Tuning a nanobody against a Streptomyces helix-turn-helix protein

The target is a helix-turn-helix protein from Streptomyces: MGDQVWEDGDMRAEKPRSYVIEGQWPYAVLDEEAPVAAHYGQEVALRVAEAMKLRGLTQEALARRADLGQVTISRVLQGEVYPDLVTLAKLEQALRADVYPTGLYRVHE

The starting binder is this nanobody, numbered sequentially along its chain: EVQLVESGGGLVQTGDSLRLSCAASGSIFDNLLSAWFRQAPGKQRELVARVFDEDNPIYADFAKVRFTISRDTAKQTVYLQMSSLRPEDTAVYYCAVIESFKYYWGQGTQVTVSS

Backbone model:
Amino acid sequence: MGDQVWEDGDMRAEKPRSYVIEGQWPYAVLDEEAPVAAHYGQEVALRVAEAMKLRGLTQEALARRADLGQVTISRVLQGEVYPDLVTLAKLEQALRADVYPTGLYRVHE
Amino acid sequence: EVQLVESGGGLVQTGDSLRLSCAASGSIFDNLLSAWFRQAPGKQRELVARVFDEDNPIYADFAKVRFTISRDTAKQTVYLQMSSLRPEDTAVYYCAVIESFKYYWGQGTQVTVSS
Repeated sequence: MGDQVWEDGDMRAEKPRSYVIEGQWPYAVLDEEAPVAAHYGQEVALRVAEAMKLRGLTQEALARRADLGQVTISRVLQGEVYPDLVTLAKLEQALRADVYPTGLYRVHE
Repeated sequence: EVQLVESGGGLVQTGDSLRLSCAASGSIFDNLLSAWFRQAPGKQRELVARVFDEDNPIYADFAKVRFTISRDTAKQTVYLQMSSLRPEDTAVYYCAVIESFKYYWGQGTQVTVSS
């Protein structure tokens, strides 16, 4: 009945980390009913975290490099939001890394 | 219908290396996300490593330098190469593949690292 209720721009999906059933975000198992976007959000969080470690960047330093708020980076890493295209593009440019998980859809095939 | 069988576990000493194998049945490695998890006594299962694209493996912090995940599509097998093993790596190690965003698990292989 209410599967498609919208509030404050939040889609029908809960925030990505809400789908964790075992382990701790983002190193976790997601519920089998998690939307595909939650899996994409998980992979983005993992890749951002890995790229930051390789470059020795703090969230604050990455925020300055990417021209993003530090809160935005924190929320992406913590699974609080689904990152939008602008955020992804800025992160990839700042990290010089593929943050978007190209081809993840093939897991479904 | 995905069936996974882990092997390669055992008792080793601190500093040793060990390679875990996970044999999968069916046509699964072209499009599947493969992973290794571990579960120490009294703890929840935790990710060790995952890969869906050989160019972008992901590792937990404790595994990042010491462990390597890889796949051999000809053998339908996922590997976890573990080096510089420590007592805290003692756990049951589980192979997982993800198909249709569902996890399929093996039965696990015990790794015990003595001092």

All structures and changes in binding here are computer predictions, not laboratory measurements.

Is the binder worse after swapping arginine 50 to glutamine, phenylalanine 52 to tyrosine and tyrosine 103 to glutamate? In the starting design, our first reference, Arg50 forms a salt bridge with target Glu43, hydrogen-bonds to Gln42 and touches Leu46. Phe52 lies against target Glu43, Arg47, Pro101 and Leu104, and Tyr103 against target Val29.

Yes, predicted binding is far worse. The candidate has no reliable placement on the target, so the lost salt bridge is only a suspect.

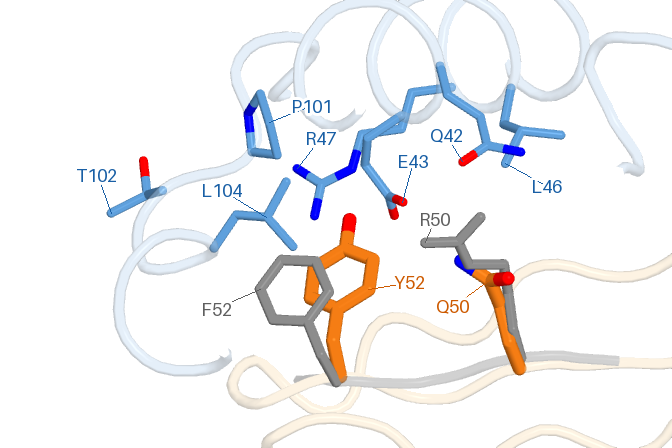
Phenylalanine 52 to tyrosine and arginine 50 to glutamine, overlaid on the reference pose, with old side chains gray, new ones orange and target residues, including Glu43, Leu46 and Leu104, blue. Dashes in these pictures mark polar contacts in a single prediction; the text goes by what most predictions agree on, which may be fewer bonds.

Does the binder attach better with leucine 33 to isoleucine, aspartate 53 to histidine and glutamate 99 to tryptophan, one swap in each binding loop (CDR)? Leu33 rests on target Val107, Glu99 grazes it, and Asp53 has no steady partner.

Yes, it is predicted to attach better, and this becomes the reference. Trp99 covers target Val107, Ile33 brushes target Glu43 and Leu104, and His53 stays free. Binder Asp55 gains a salt bridge to target Arg47, though some other CDR2 contacts go. Tryptophan plausibly suits a greasy valine better than glutamate does, but its share is not isolated.

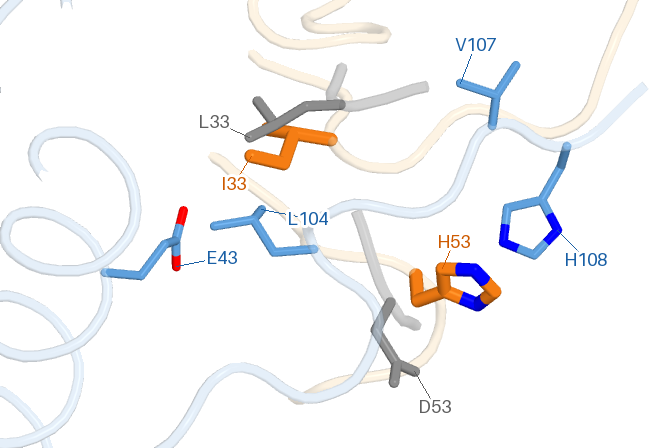
Leucine 33 to isoleucine and aspartate 53 to histidine, with target Glu43, Leu104 and Val107.

Would skipping aspartate 30 to serine mean missing a better binder? Asp30, in CDR1, leans on target His108.

No, predicted binding is about the same, and the reference stays. Serine loses the contact, which apparently contributes little.

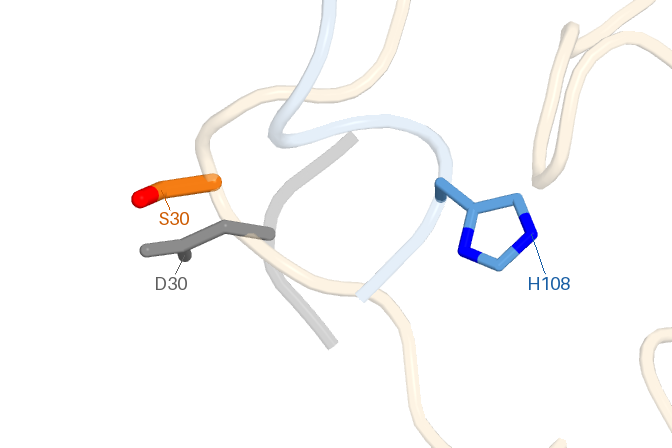
Aspartate 30 to serine, with target His108.

Should phenylalanine 29 to methionine, phenylalanine 52 to glutamine and tyrosine 103 to phenylalanine raise or lower affinity? Phe29 touches target Glu109, Phe52 now meets target Gly103 and Leu104, and Tyr103 sits on target Val29.

They are expected to lower it and are discarded. Losing the rings at 29 and 52 may cost packing, but the modelled complex is too uncertain to tell.

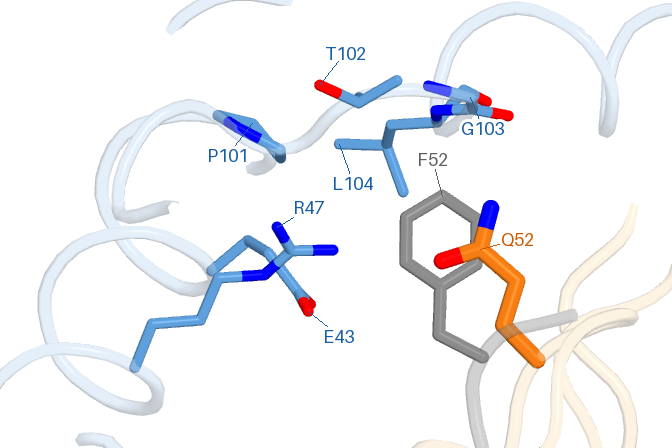
Phenylalanine 52 to glutamine, near target Pro101, Gly103 and Leu104.

Would the complex be more or less stable with leucine 32 to phenylalanine, phenylalanine 101 to tyrosine and tyrosine 103 to isoleucine? Leu32 has no lasting target contact. In CDR3, Phe101 nestles among target Val36, His39, Leu104 and Tyr105, while Tyr103 meets target Val29.

Less stable, the prediction says, so the reference holds. No dependable pose emerges, leaving no contacts to explain the decline.

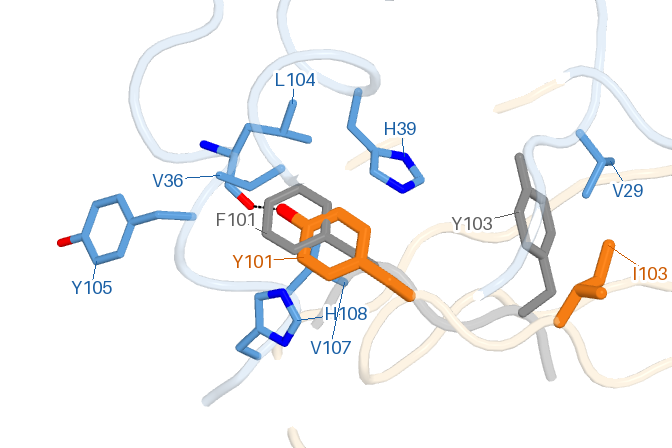
Phenylalanine 101 to tyrosine and tyrosine 103 to isoleucine, with target Val29, Val36 and His39.

Is there any binding benefit from isoleucine 33 to tyrosine, aspartate 55 to tyrosine and tyrosine 103 to methionine? Ile33 skims target Glu43 and Leu104, Asp55 pairs with target Arg47, and Tyr103 contacts target Val29.

None: the set is a large predicted liability and is left out. The binder cannot be placed with confidence. Added bulk or the missing charge pair could be responsible.

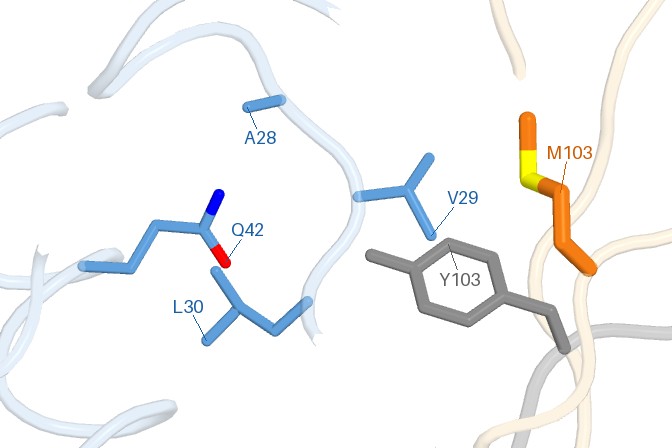
Tyrosine 103 to methionine, near target Ala28, Val29 and Leu30.

Is the binder worse after aspartate 30 to asparagine, which removes the charge from a side chain touching target His108?

No, it is predicted to bind about as well, and the reference is unchanged. Like serine, asparagine gives up the contact, again suggesting that it is dispensable.

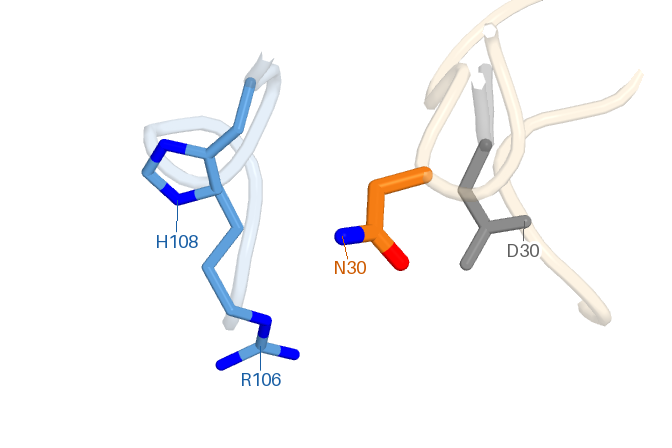
Aspartate 30 to asparagine, with target Arg106 and His108.

Does phenylalanine 52 to serine help the binder attach? The existing CDR2 ring lies against target Gly103 and Leu104.

No, modelled attachment is about as before, and the swap is not kept. Ser52 only grazes target Glu43, and binder Asp55 loses its salt bridge. However, binder His53 takes over target Gly103 and Leu104 and hydrogen-bonds to the Thr102 backbone, so a neighbour may be compensating.

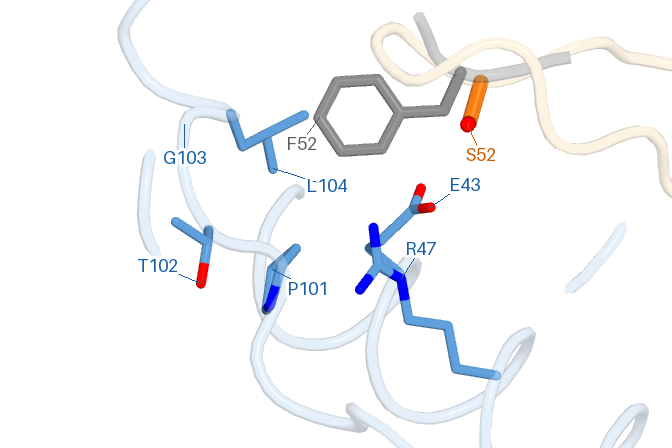
Phenylalanine 52 to serine, with target Glu43, Thr102, Gly103 and Leu104.

Would passing over phenylalanine 52 to leucine, histidine 53 to aspartate, serine 100 to glycine and phenylalanine 101 to tryptophan mean missing a better binder? Phe52 touches target Gly103 and Leu104, His53 is free, Ser100 brushes target Val107, and Phe101 meets target Val36, His39, Leu104 and Tyr105.

No, computed binding is about level, so the reference stands. Leu52 retains target Leu104, Asp53 is free, and Gly100 makes a backbone hydrogen bond with target Val107. Trp101 trades target Tyr105 for Val107 and His108. Binder Ile33 also reaches target Val107, while binder Asp55 loses its salt bridge, so gains and losses may cancel.

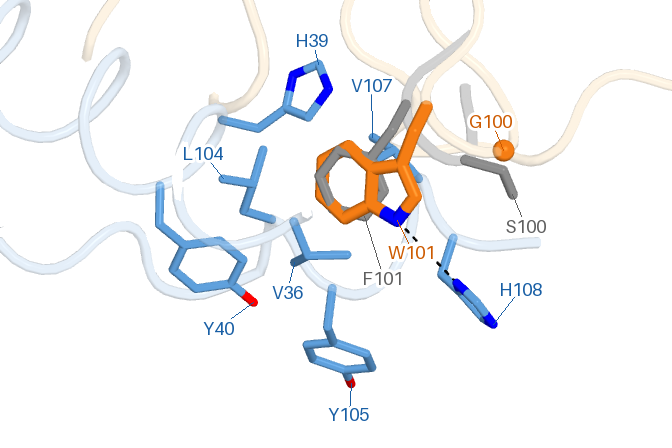
Phenylalanine 101 to tryptophan and serine 100 to glycine, with target Val36, His39, Val107 and His108.

Should leucine 32 to alanine, glutamate 54 to aspartate, serine 100 to histidine and tyrosine 103 to serine enhance or reduce affinity? Leu32 and Glu54 lack steady partners, Ser100 lightly touches target Val107, and Tyr103 rests on target Val29.

They are expected to enhance it, and all four enter the reference. His100 forms a backbone-to-backbone hydrogen bond with target Val107, Ser103 skims target Ile21 and Val29, and Ala32 and Asp54 remain free. Binder Ile33, Phe37 and Gln44 pick up target Val107, Ala28 and Gln24 respectively, while binder Arg45 loses a backbone hydrogen bond to target Glu22. The binder seems to reseat itself, though no single swap can take the credit.

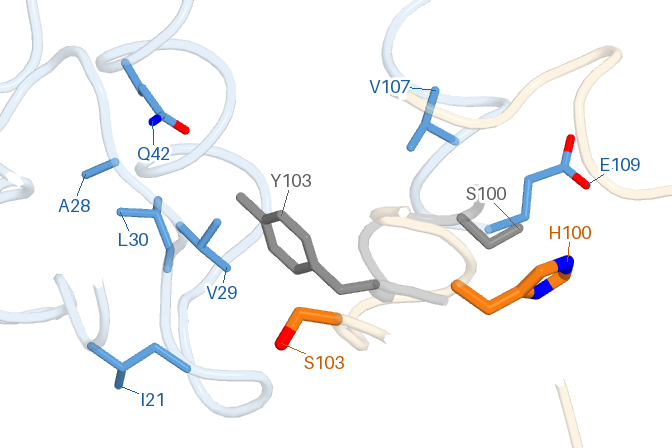
Tyrosine 103 to serine and serine 100 to histidine, with target Ile21, Val29 and Val107.

Would isoleucine 98 to proline make the complex more or less stable? Ile98, early in CDR3, presses against target Val29.

Far less stable in the prediction, so isoleucine stays. No trustworthy pose remains. Proline restricts the backbone and removes a hydrogen-bond donor, which may distort the base of the loop.

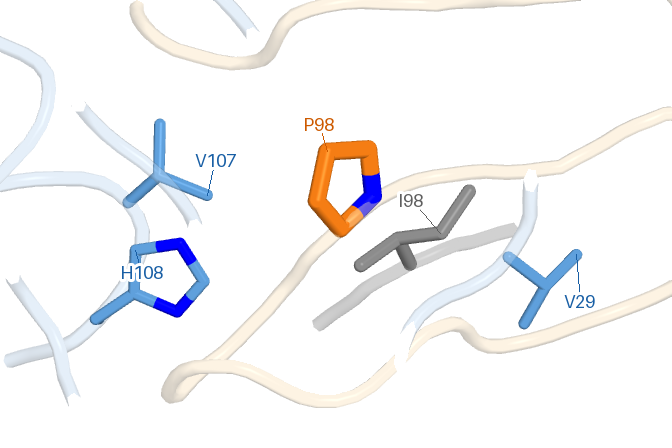
Isoleucine 98 to proline, with target Val29, Val107 and His108.

Any binding benefit from phenylalanine 52 to tryptophan? In the current reference, Phe52 touches target Leu104 and Val107.

Yes, there is a predicted benefit, and this candidate becomes the reference. Trp52 keeps both contacts and adds target Pro101 and Gly103. Its broader ring probably covers this nonpolar patch well enough to outweigh the loss of binder Asp55's salt bridge.

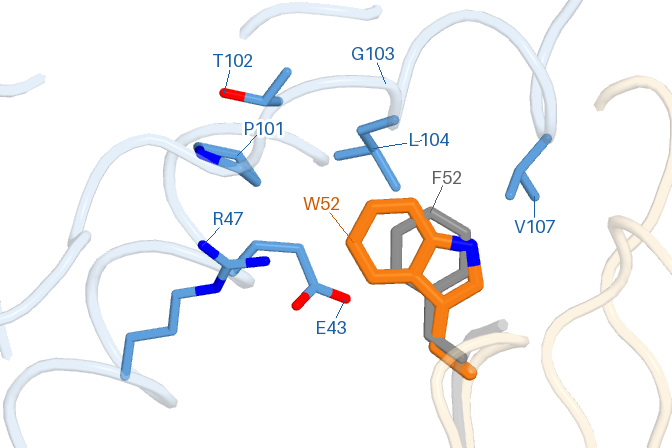
Phenylalanine 52 to tryptophan, with target Pro101, Gly103, Leu104 and Val107.

Is the binder worse after asparagine 31 to lysine, isoleucine 58 to histidine and phenylalanine 101 to asparagine? Asn31 grazes target Arg106 and Val107, Ile58 lies against target Tyr27, Leu46 and Glu50, and Phe101 now rests on target His108.

Yes, it is predicted to bind far worse and is set aside. Lys31 brushes target Val107, His58 keeps only target Leu46, and binder Phe37 loses target Ala28. Asn101 hydrogen-bonds to target His39, His108 and the backbone of Glu32 and Ala34. Such bonds must compete with water and may not repay the lost packing.

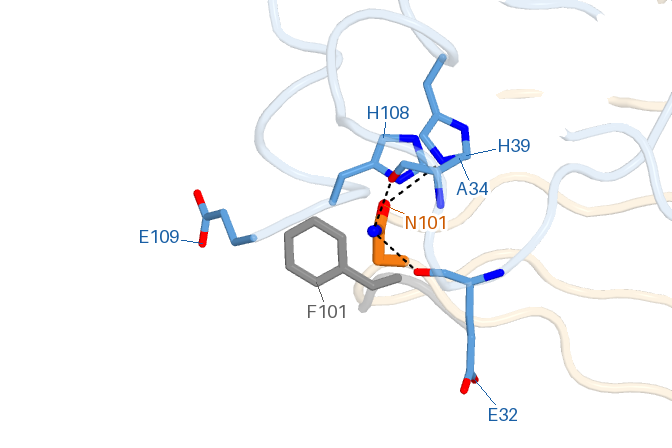
Phenylalanine 101 to asparagine, with target Glu32, Ala34, His39 and His108.

Does the binder attach better with arginine 50 to asparagine, lysine 102 to proline and serine 103 to asparagine? Arg50 pairs with target Glu43 and touches Leu46. Lys102 just reaches target Glu32, and Ser103 skims target Ile21 and Val29.

No, predicted attachment is much weaker, and the reference stays. Without a credible pose, a lost salt bridge and a proline-strained CDR3 are both possible causes.

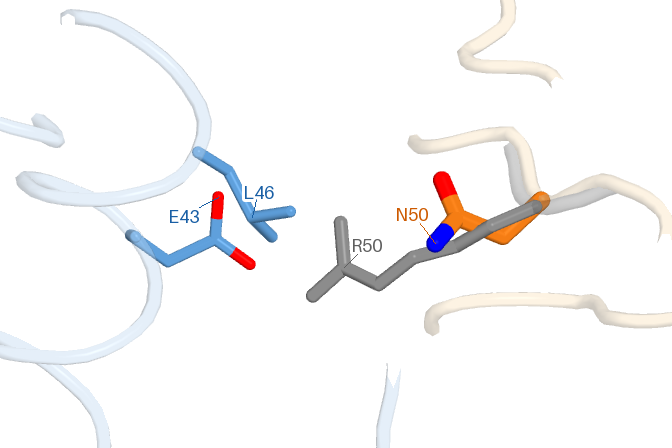
Arginine 50 to asparagine, overlaid on the reference pose beside target Glu43 and Leu46.

Would leaving out serine 34 to leucine mean missing a better binder? Ser34, in CDR1, makes no steady contact with the target.

Yes, it is predicted to bind better, so the swap joins the reference. Leu34 has no steady target contact either, but binder Asp55 regains target Arg47, Trp99 settles on target Val107, and Phe101 adds a backbone hydrogen bond to target His108. Leucine may act indirectly, supporting the loops from within the nanobody.

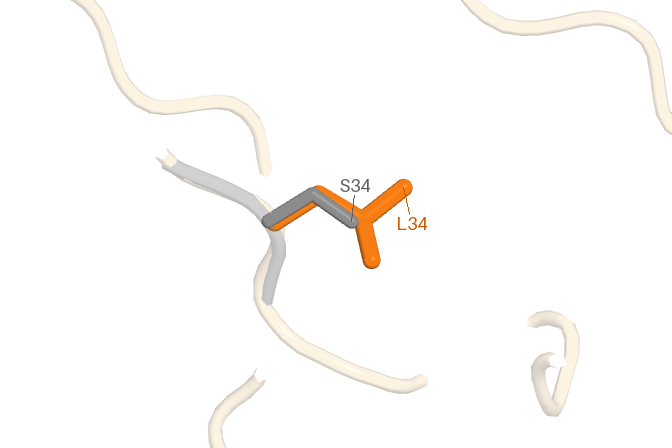
Serine 34 to leucine, with no target residue close enough to draw.

Should arginine 50 to leucine, aspartate 55 to leucine and phenylalanine 101 to isoleucine raise or lower affinity? Arg50 and Asp55 form salt bridges with target Glu43 and Arg47 respectively. Arg50 also touches target Leu46, and Phe101 holds target His108.

They are expected to lower it sharply and are not kept. The pose is unresolved, but leucine cannot pair with either target charge, which plausibly contributes.

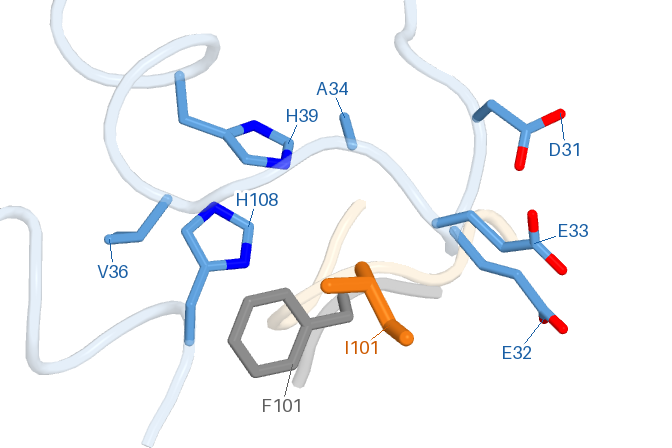
Phenylalanine 101 to isoleucine, overlaid on the reference pose near target Val36, His39 and His108.

Would the complex be more or less stable with isoleucine 98 to phenylalanine? Ile98 still sits against target Val29.

It is modelled as far less stable, so isoleucine remains. Phe98 keeps that contact, but binder Phe37, Ile58 and Trp99 lose target Ala28, Glu50 and Val107 respectively. Together with the proline result, this suggests that shape matters here and greasiness alone is not enough.

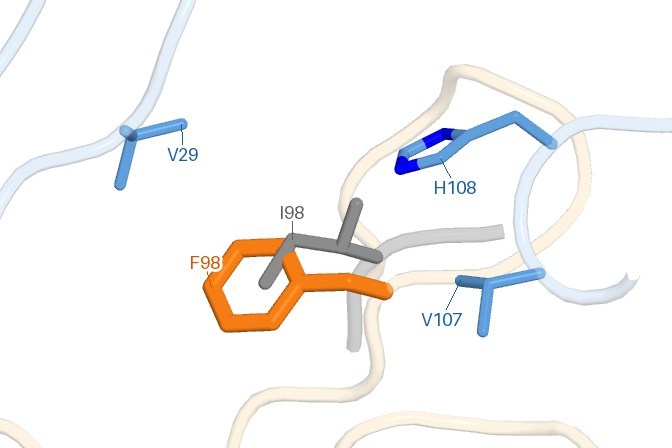
Isoleucine 98 to phenylalanine, with target Val29, Val107 and His108.

The best design is the reference that gained Leu34, and it is predicted to bind far better than the start. It also carries Ala32, Ile33, Trp52, His53, Asp54, Trp99, His100 and Ser103: EVQLVESGGGLVQTGDSLRLSCAASGSIFDNAILAWFRQAPGKQRELVARVWHDDNPIYADFAKVRFTISRDTAKQTVYLQMSSLRPEDTAVYYCAVIWHFKSYWGQGTQVTVSS

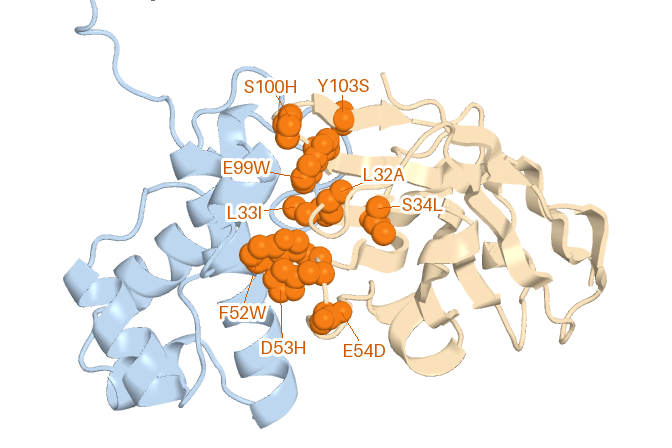
The final complex, with the target pale blue, the binder pale orange and side chains that differ from the start as orange spheres.

The predictions favor a binder that covers two largely nonpolar areas and matches the charges on a target helix. The target stretch from Pro101 to Val107 suits a broad ring at binder position 52, with binder Ile33 and Trp99 adding cover. Binder His100 and Phe101 extend that grip through backbone hydrogen bonds to target Val107, His108 and Glu109. The second area, target Tyr27 to Val29, takes the binder's hydrophobic Phe37, Leu47, Ile58, Ile98 and Trp105, so the framework matters alongside the loops.

Along the helix, binder Arg50, Asp55 and Asp61 pair with target Glu43, Arg47 and Lys53, although the Asp55 bridge appears expendable. Elsewhere, binder Arg45 pairs with target Glu22 and binder Gln44 hydrogen-bonds to target Gln24.

Within the binder, the predictions also favor leucine at 34 and tolerate serine or asparagine at 30. They argue most directly against proline or phenylalanine at 98. With less certainty, because those swaps come in groups, they discourage removing Arg50's charge or trading the packing at 58 and 101 for polar side chains.